Researcher: The target is TcaA, a membrane protein associated with teicoplanin resistance in Staphylococcus aureus: MKNKLIEFFAGYSLANNAAFNQSDFDFVSSYIKKGSSFYDDVKKRVSKGSLMMISSPQIIDAEKHGDKITATVRLINENGKQVDKEYELEQGSQDRLQLIKTSEK

The starting binder is a nanobody: QVQLVESGGGLVQAGDSLRLSCAASGLLISKYIMGWFRQAPGREREFVASIFQGDNASYGTDSVKGRFAISRDNAKNTMYLQMNSLKPEDTAVYYCAALFASPYGESKLYWGQGTQVTVSS

The predicted pose of the binder on its target:
Amino acid sequence: MKNKLIEFFAGYSLANNAAFNQSDFDFVSSYIKKGSSFYDDVKKRVSKGSLMMISSPQIIDAEKHGDKITATVRLINENGKQVDKEYELEQGSQDRLQLIKTSEK
Amino acid sequence: QVQLVESGGGLVQAGDSLRLSCAASGLLISKYIMGWFRQAPGREREFVASIFQGDNASYGTDSVKGRFAISRDNAKNTMYLQMNSLKPEDTAVYYCAALFASPYGESKLYWGQGTQVTVSS
Repeated sequence: MKNKLIEFFAGYSLANNAAFNQSDFDFVSSYIKKGSSFYDDVKKRVSKGSLMMISSPQIIDAEKHGDKITATVRLINENGKQVDKEYELEQGSQDRLQLIKTSEK
Repeated sequence: QVQLVESGGGLVQAGDSLRLSCAASGLLISKYIMGWFRQAPGREREFVASIFQGDNASYGTDSVKGRFAISRDNAKNTMYLQMNSLKPEDTAVYYCAALFASPYGESKLYWGQGTQVTVSS
């Protein structure tokens, strides 16, 4: 589980940072479950140019409950500040992971 | 069929410079988000830098941003990381990464095998 999350957040950080730098949500859309509140939030932030950056994601903690995973990720945000964020992911068919929710810790 | 091959690592002294290369085959780097990650012993793999459409670059931390520069040569299908003013804390295996980000489903992340950089004091 931890290695799969490390791989996921490596890809997500590249995709997210490209989406914001290019003002193109399509770079990151496949990482987020369509219909989730987080999907709409990220799409809105990208369209408004409201910078949201992710650097050096580190998985601090993770718990699995059925098809859902809650992960605490330590990262450097767009202000250069280290923060911990809680992410909720859904594990679908073929073990595909998609983000559905985030909150600050 | 996708291959990413890093080179240019080695043993250097603090303050030295190195240039890492990532030669790609089976993909065109101009169509991918390209990146460098590193992994020091006992630590998780950490984002260093990325480069994407229009040669726009992102960096992981301010100390890396001030000392490292990512670039690419699309004609040679090769990405580079110029590392200046190296410090012992830069010691790690450095990995090339390529991400095909697609809105139509699967995003695919490819990795190289890594190249060792060791910085002695």

Where does it sit?

Modeller: Mainly on a helical surface of the target, which offers nonpolar Ala10, Leu14, Ala18 and Phe27 alongside polar Glu7, Asn21, Gln22 and Ser30. Numbering runs sequentially along each chain, without an antibody scheme. All structures and binding changes here are computed predictions, not measurements.

Researcher: Take phenylalanine 52 to glycine with serine 58 to aspartate. Is that variant affinity-enhancing, affinity-reducing or neutral?

Modeller: Affinity-reducing, by prediction. In CDR2, Phe52 lies against the target's Ala18, Asn21 and Gln22, while glycine only grazes Gln22. Asp58 keeps serine's hydrogen bond to the target's Asn21. The missing ring is the likelier cause, though the substitutions come together.

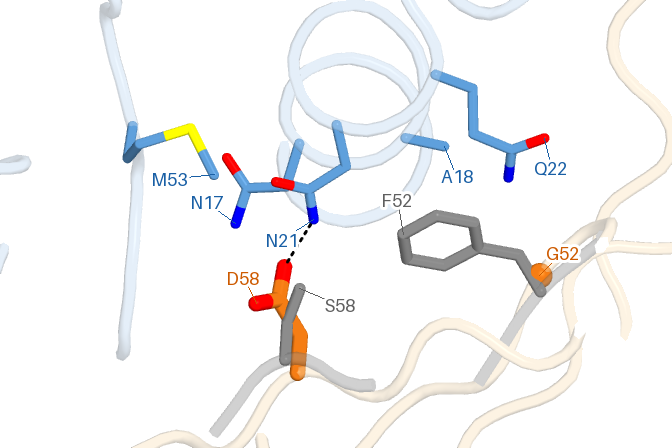
Phenylalanine 52 to glycine and serine 58 to aspartate near the target's Ala18, Asn21 and Gln22, with old side chains gray, new ones orange and target residues blue. The close-ups each come from a single predicted structure, whose polar contacts are dashed; some don't hold up in repeat predictions, and the text doesn't count them.

Researcher: Does phenylalanine 52 to tyrosine give better affinity than the running best, still the starting design?

Modeller: No, predicted affinity is about equal. Tyrosine covers the same target residues, and its hydroxyl finds no hydrogen bond. Phe52 stays.

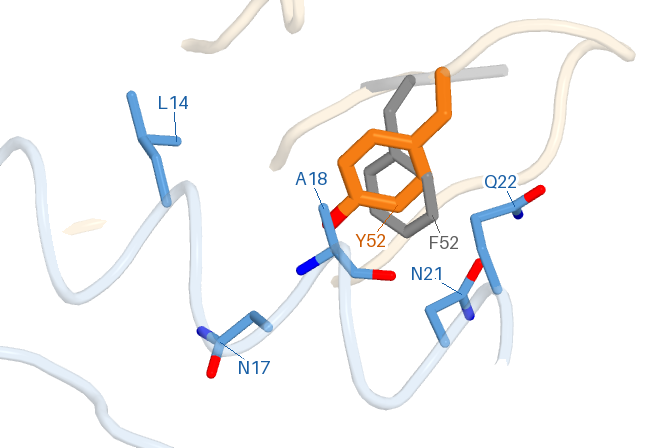
Phenylalanine 52 to tyrosine, with the target's Ala18, Asn21 and Gln22.

Researcher: Does phenylalanine 52 to histidine with leucine 99 to lysine leave binding unchanged?

Modeller: No, modelled binding goes down. His52 hydrogen-bonds to the target's Asn21 but lets go of Gln22. In CDR3, Leu99 covers the target's Gly11, Leu14 and Ala15; lysine keeps only Ala15 and reaches Tyr31. A charge probably suits that nonpolar patch poorly, but either substitution could be responsible.

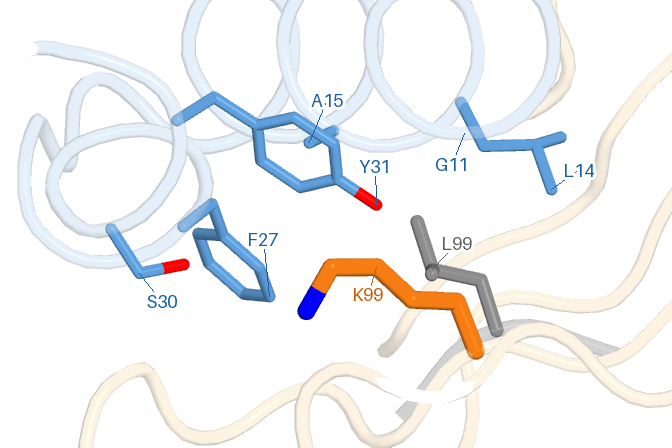
Leucine 99 to lysine, with the target's Gly11, Leu14, Ala15 and Tyr31.

Researcher: Say we engineer in leucine 109 to alanine. Gain, loss or no real change?

Modeller: A large predicted loss. Leu109 in CDR3 rests on the target's Ala10, and the variant has no reliable placement on the target. Presumably alanine is too short to fill that space.

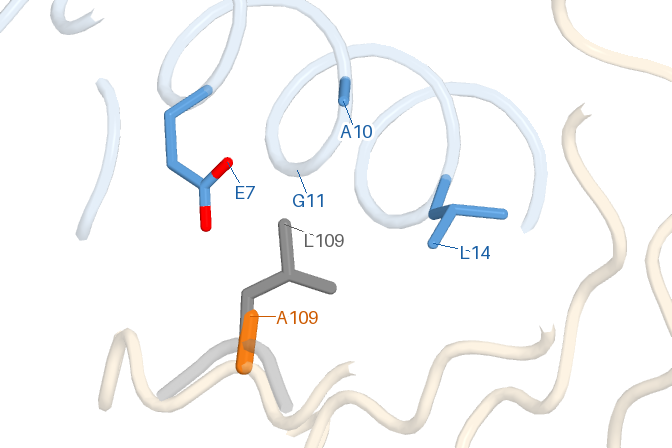
Leucine 109 to alanine, overlaid on the earlier design's pose near the target's Ala10 and Leu14.

Researcher: Good or bad for binding: asparagine 56 to threonine with glutamate 106 to proline?

Modeller: Good, as modelled, and both carry forward in the new running best. Asn56 in CDR2 hardly reaches the target's Gln22, whereas threonine sits against Asn21. Glu106 in CDR3 has no steady partner, whereas proline meets the target's Arg96 and may stiffen the loop. The binder's Phe52 also picks up the target's Asn17. Neither substitution can be credited separately.

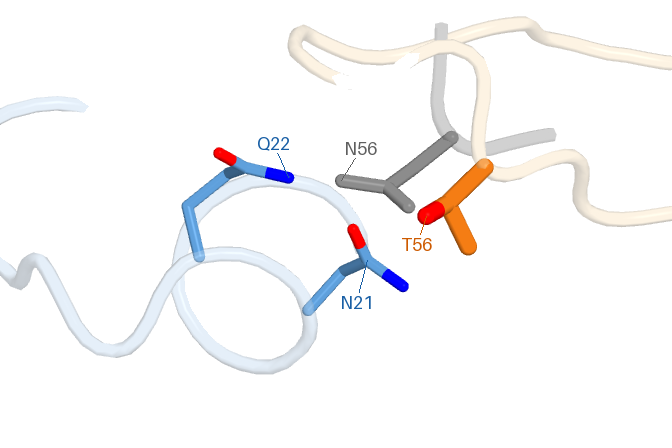
Asparagine 56 to threonine, with the target's Asn21 and Gln22.

Researcher: How would you classify phenylalanine 52 to glutamine with leucine 109 to tyrosine?

Modeller: Strongly affinity-reducing in the prediction. The candidate gives up the ring over the target's Ala18 and Asn21 and puts a bulkier residue by Ala10. No dependable pose emerges, so contacts cannot divide the blame.

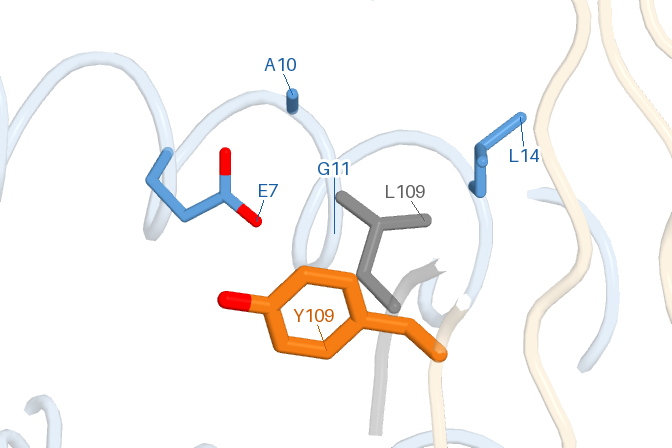
Leucine 109 to tyrosine, overlaid on the earlier design's pose near the target's Ala10 and Gly11.

Researcher: Does phenylalanine 52 to lysine improve on the running best's affinity?

Modeller: No, expected affinity is far poorer. Phenylalanine spans the target's Asn17, Ala18, Asn21 and Gln22, while lysine holds only Asn21. A broad, flat ring seems to cover this stretch of helix better than a flexible, charged chain.

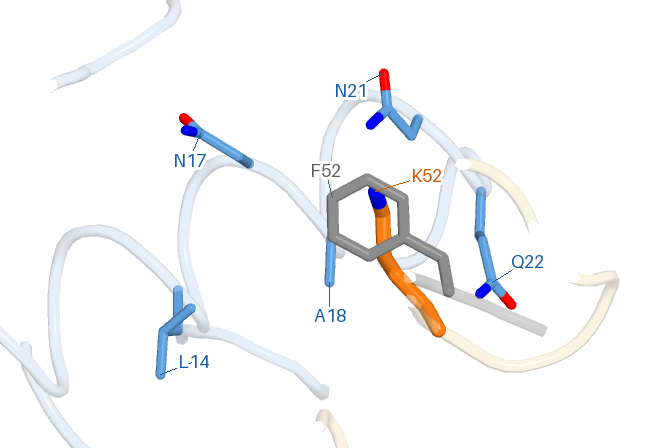
Phenylalanine 52 to lysine, with the target's Asn17, Ala18, Asn21 and Gln22.

Researcher: Is binding unchanged by alanine 101 to glycine?

Modeller: No, computed binding drops sharply. The methyl of Ala101 in CDR3 touches the target's Phe27, which glycine scarcely reaches. The binder's Ser102 loses its backbone hydrogen bond to the target's Ser30, and Phe52 slips from the target's Asn17 and Asn21 toward Phe27. Glycine may loosen the loop.

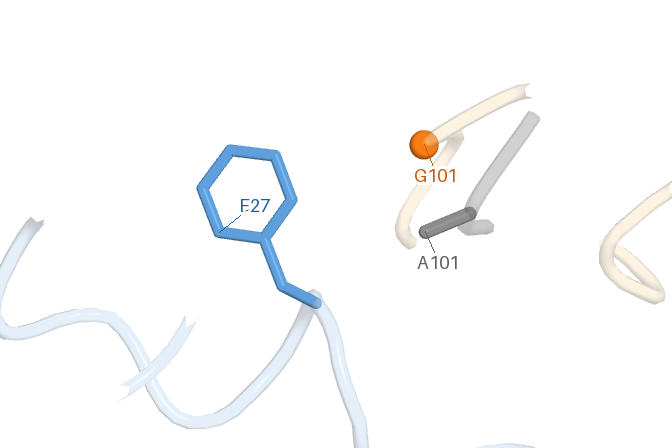
Alanine 101 to glycine, with the target's Phe27.

Researcher: Suppose we make tyrosine 59 to phenylalanine. Gain, loss or no real change?

Modeller: No real change is predicted. Either ring at this CDR2 position only brushes the target's Ser55, so the hydroxyl appears dispensable. Tyr59 stays.

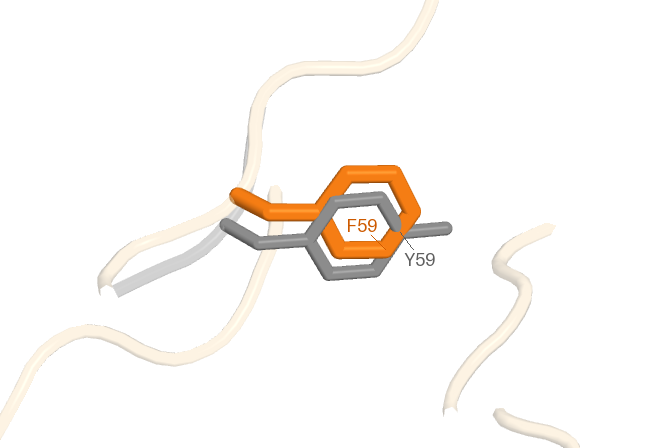
Tyrosine 59 to phenylalanine, with no target residue near enough to draw.

Researcher: Is isoleucine 33 to leucine with tyrosine 59 to alanine good or bad?

Modeller: Very bad for predicted binding. Ile33 in CDR1 nestles among the target's Leu14, Ala18 and Phe27, and leucine misses Phe27. Ala59 has no steady contact, and the binder's Phe52 leaves the target's Asn17, Ala18 and Asn21. The altered branching at 33 or the absent ring at 59 could lie behind that shift.

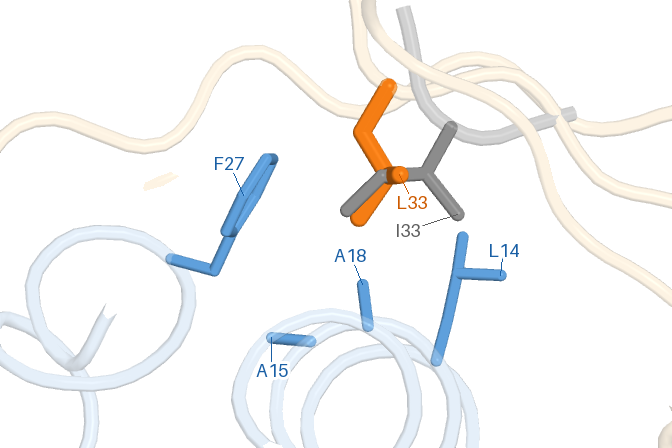
Isoleucine 33 to leucine, with the target's Leu14, Ala18 and Phe27.

Researcher: Is serine 107 to proline affinity-enhancing, affinity-reducing or neutral?

Modeller: Affinity-enhancing, by prediction, so it joins the running best. This CDR3 position gives up serine's hydrogen bond to the target's Ser30 but stays against Tyr31. The binder's Leu99 now reaches Tyr31 too, and Thr56 hydrogen-bonds to the target's Asn21, though Ala101 leaves the target's Phe27. Proline stacks well on aromatic rings and restricts the backbone, which may outweigh the lost bond.

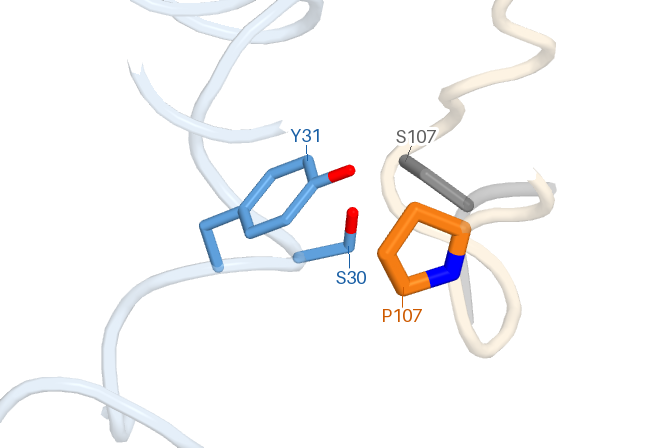
Serine 107 to proline, with the target's Ser30 and Tyr31.

Researcher: Does isoleucine 33 to proline give better affinity than the running best?

Modeller: No, much poorer predicted affinity. Proline keeps the target's Ala18 but loses Leu14 and Phe27, and the binder's framework Phe47 also comes off Leu14. Proline may lack the reach, and without a backbone NH it may disturb CDR1.

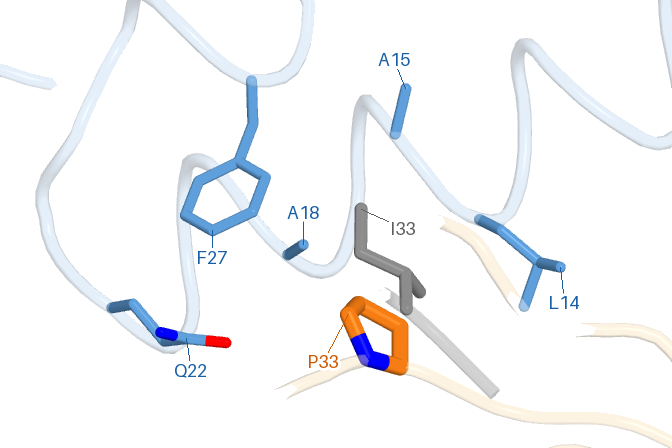
Isoleucine 33 to proline, with the target's Leu14, Ala18 and Phe27.

Researcher: Does glutamine 53 to threonine with leucine 99 to isoleucine leave binding unchanged?

Modeller: No, modelled binding falls a long way. Thr53 in CDR2 keeps the backbone hydrogen bond to the target's Gln22 and adds a side-chain bond. Ile99 retains the target's Gly11, Leu14 and Tyr31 but loses Ala15. The binder's Leu109 also leaves the target's Ala10, and Thr56 loses its bond to Asn21. Isoleucine's shape may unsettle the packing, but its effect is not isolated.

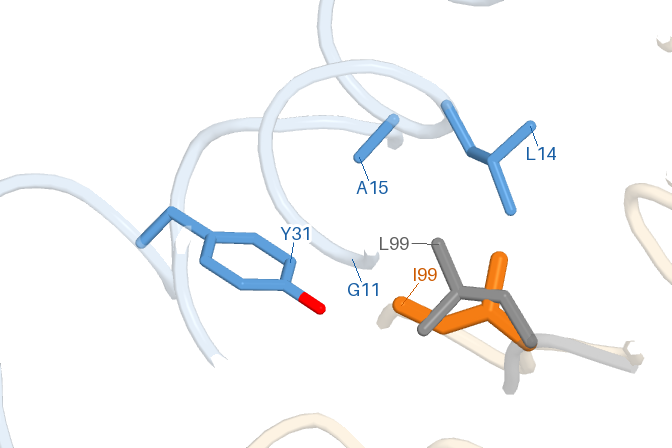
Leucine 99 to isoleucine, with the target's Gly11, Leu14, Ala15 and Tyr31.

Researcher: Say we combine isoleucine 33 to proline with proline 103 to glutamate. Gain, loss or no real change?

Modeller: A large computed loss. Here Pro33 retains isoleucine's contacts, but the binder's Phe37 and Phe47 both leave the target's Leu14. Pro103 in CDR3 lies against the target's Asp26, while glutamate has no steady contact, perhaps because like charges repel. Pro33 alone already fares badly, so glutamate's share is unclear.

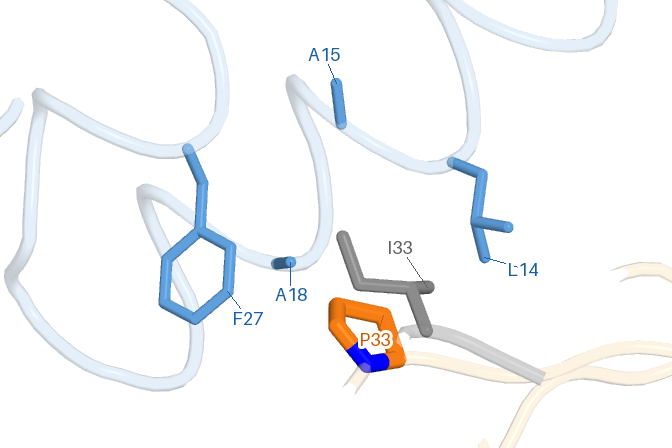
Isoleucine 33 to proline, with the target's Leu14, Ala15, Ala18 and Phe27.

Researcher: Good or bad for binding: glycine 54 to aspartate?

Modeller: Good, as predicted, making this candidate the running best. Gly54 in CDR2 has no stable contact, whereas aspartate rests against the target's Gln22 and forms a backbone hydrogen bond with it. The binder's Gln53 adds a bond to Gln22 and reaches the target's Phe27. That apparently outweighs Ile33 leaving Phe27 and the framework's Glu44 losing its bond to the backbone of the target's Ile59.

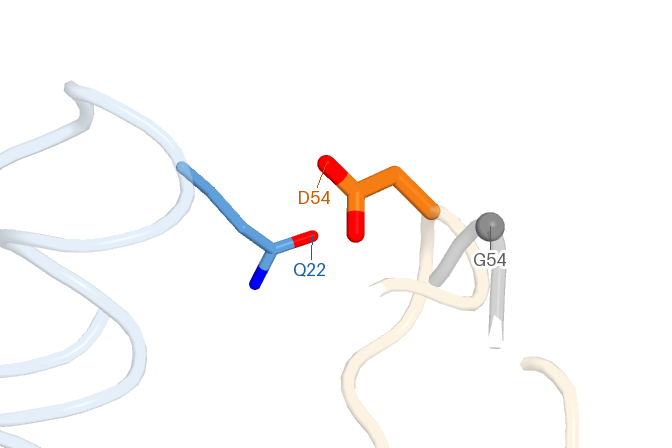
Glycine 54 to aspartate, with the target's Gln22.

Researcher: How does aspartate 54 to serine classify?

Modeller: Neutral in the prediction, so Asp54 stays. Serine keeps the packing and backbone bond with the target's Gln22 and adds a side-chain bond. A small polar residue seems sufficient, with no need for a charge.

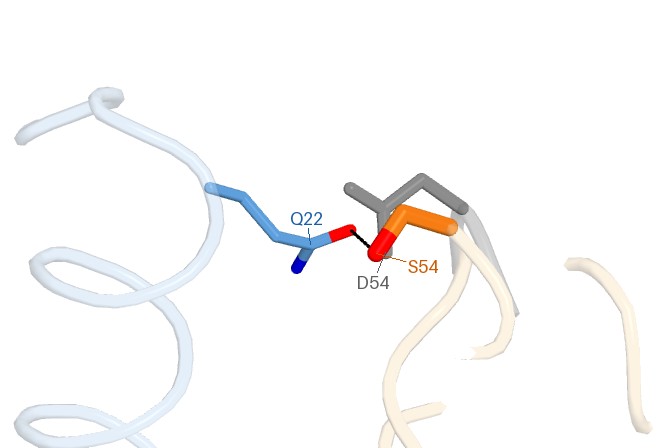
Aspartate 54 to serine, with the target's Gln22.

Researcher: Does isoleucine 33 to glutamine beat the running best on affinity?

Modeller: No, predicted affinity is far poorer. Isoleucine sits on the target's Leu14 and Ala18, and with glutamine no trustworthy pose is found. A polar amide probably fits badly against those nonpolar side chains.

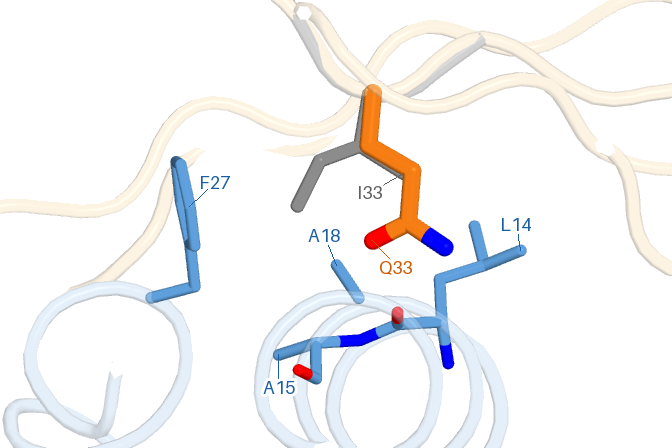
Isoleucine 33 to glutamine, overlaid on the earlier design's pose near the target's Leu14 and Ala18.

Researcher: Does leucine 109 to tyrosine, on its own, leave binding unchanged?

Modeller: No, expected binding goes down steeply. Leucine's contact with the target's Ala10 gives way to an uncertain pose. Since alanine also fares badly, this spot seems to need a close fit, with tyrosine too bulky or too polar.

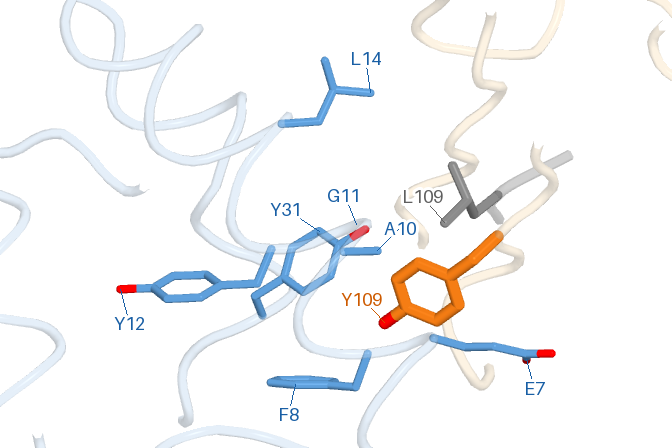
Leucine 109 to tyrosine, with the target's Glu7, Ala10, Gly11 and Leu14.

Researcher: Which design is best overall?

Modeller: The one carrying asparagine 56 to threonine, glutamate 106 to proline, serine 107 to proline and glycine 54 to aspartate. It is predicted to bind far better than the start, with a confidently modelled interface: QVQLVESGGGLVQAGDSLRLSCAASGLLISKYIMGWFRQAPGREREFVASIFQDDTASYGTDSVKGRFAISRDNAKNTMYLQMNSLKPEDTAVYYCAALFASPYGPPKLYWGQGTQVTVSS

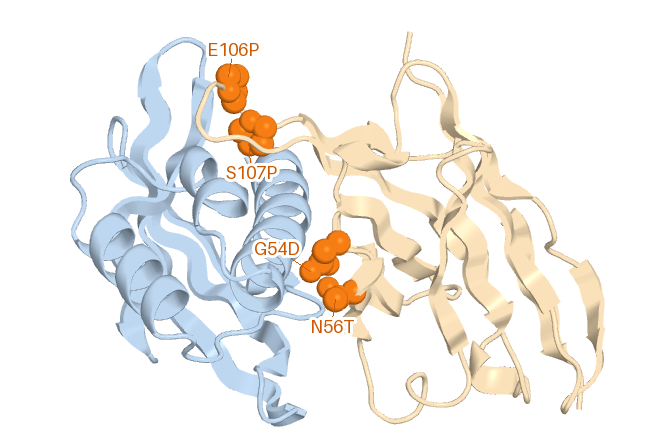
The final complex, with the target pale blue, the binder pale orange and side chains that differ from the start as orange spheres.

Researcher: What does this target want from a binder?

Modeller: The predictions favor closely fitted nonpolar side chains along its helix: the binder's Ile33 on Leu14 and Ala18, Leu99 over Gly11, Leu14, Ala15 and Tyr31, and Leu109 on Ala10. Position 52 suits phenylalanine or tyrosine. The framework's Phe37 and Phe47 also touch the target's Leu14, and Trp111 bonds to its Glu7, though these go untested.

Around the target's Asn21 and Gln22, they favor small polar binder residues: aspartate or serine at 54, and threonine at 56. In CDR3 they favor Pro107 against the target's Tyr31 and Pro106 by its Arg96, with Thr56 and Pro106 supported only as a pair.

On the binder, they argue against proline or glutamine at 33, lysine at 52, glycine at 101, and alanine or tyrosine at 109. Even leucine and isoleucine swaps at 33 and 99 deserve caution, although they appear only alongside other substitutions.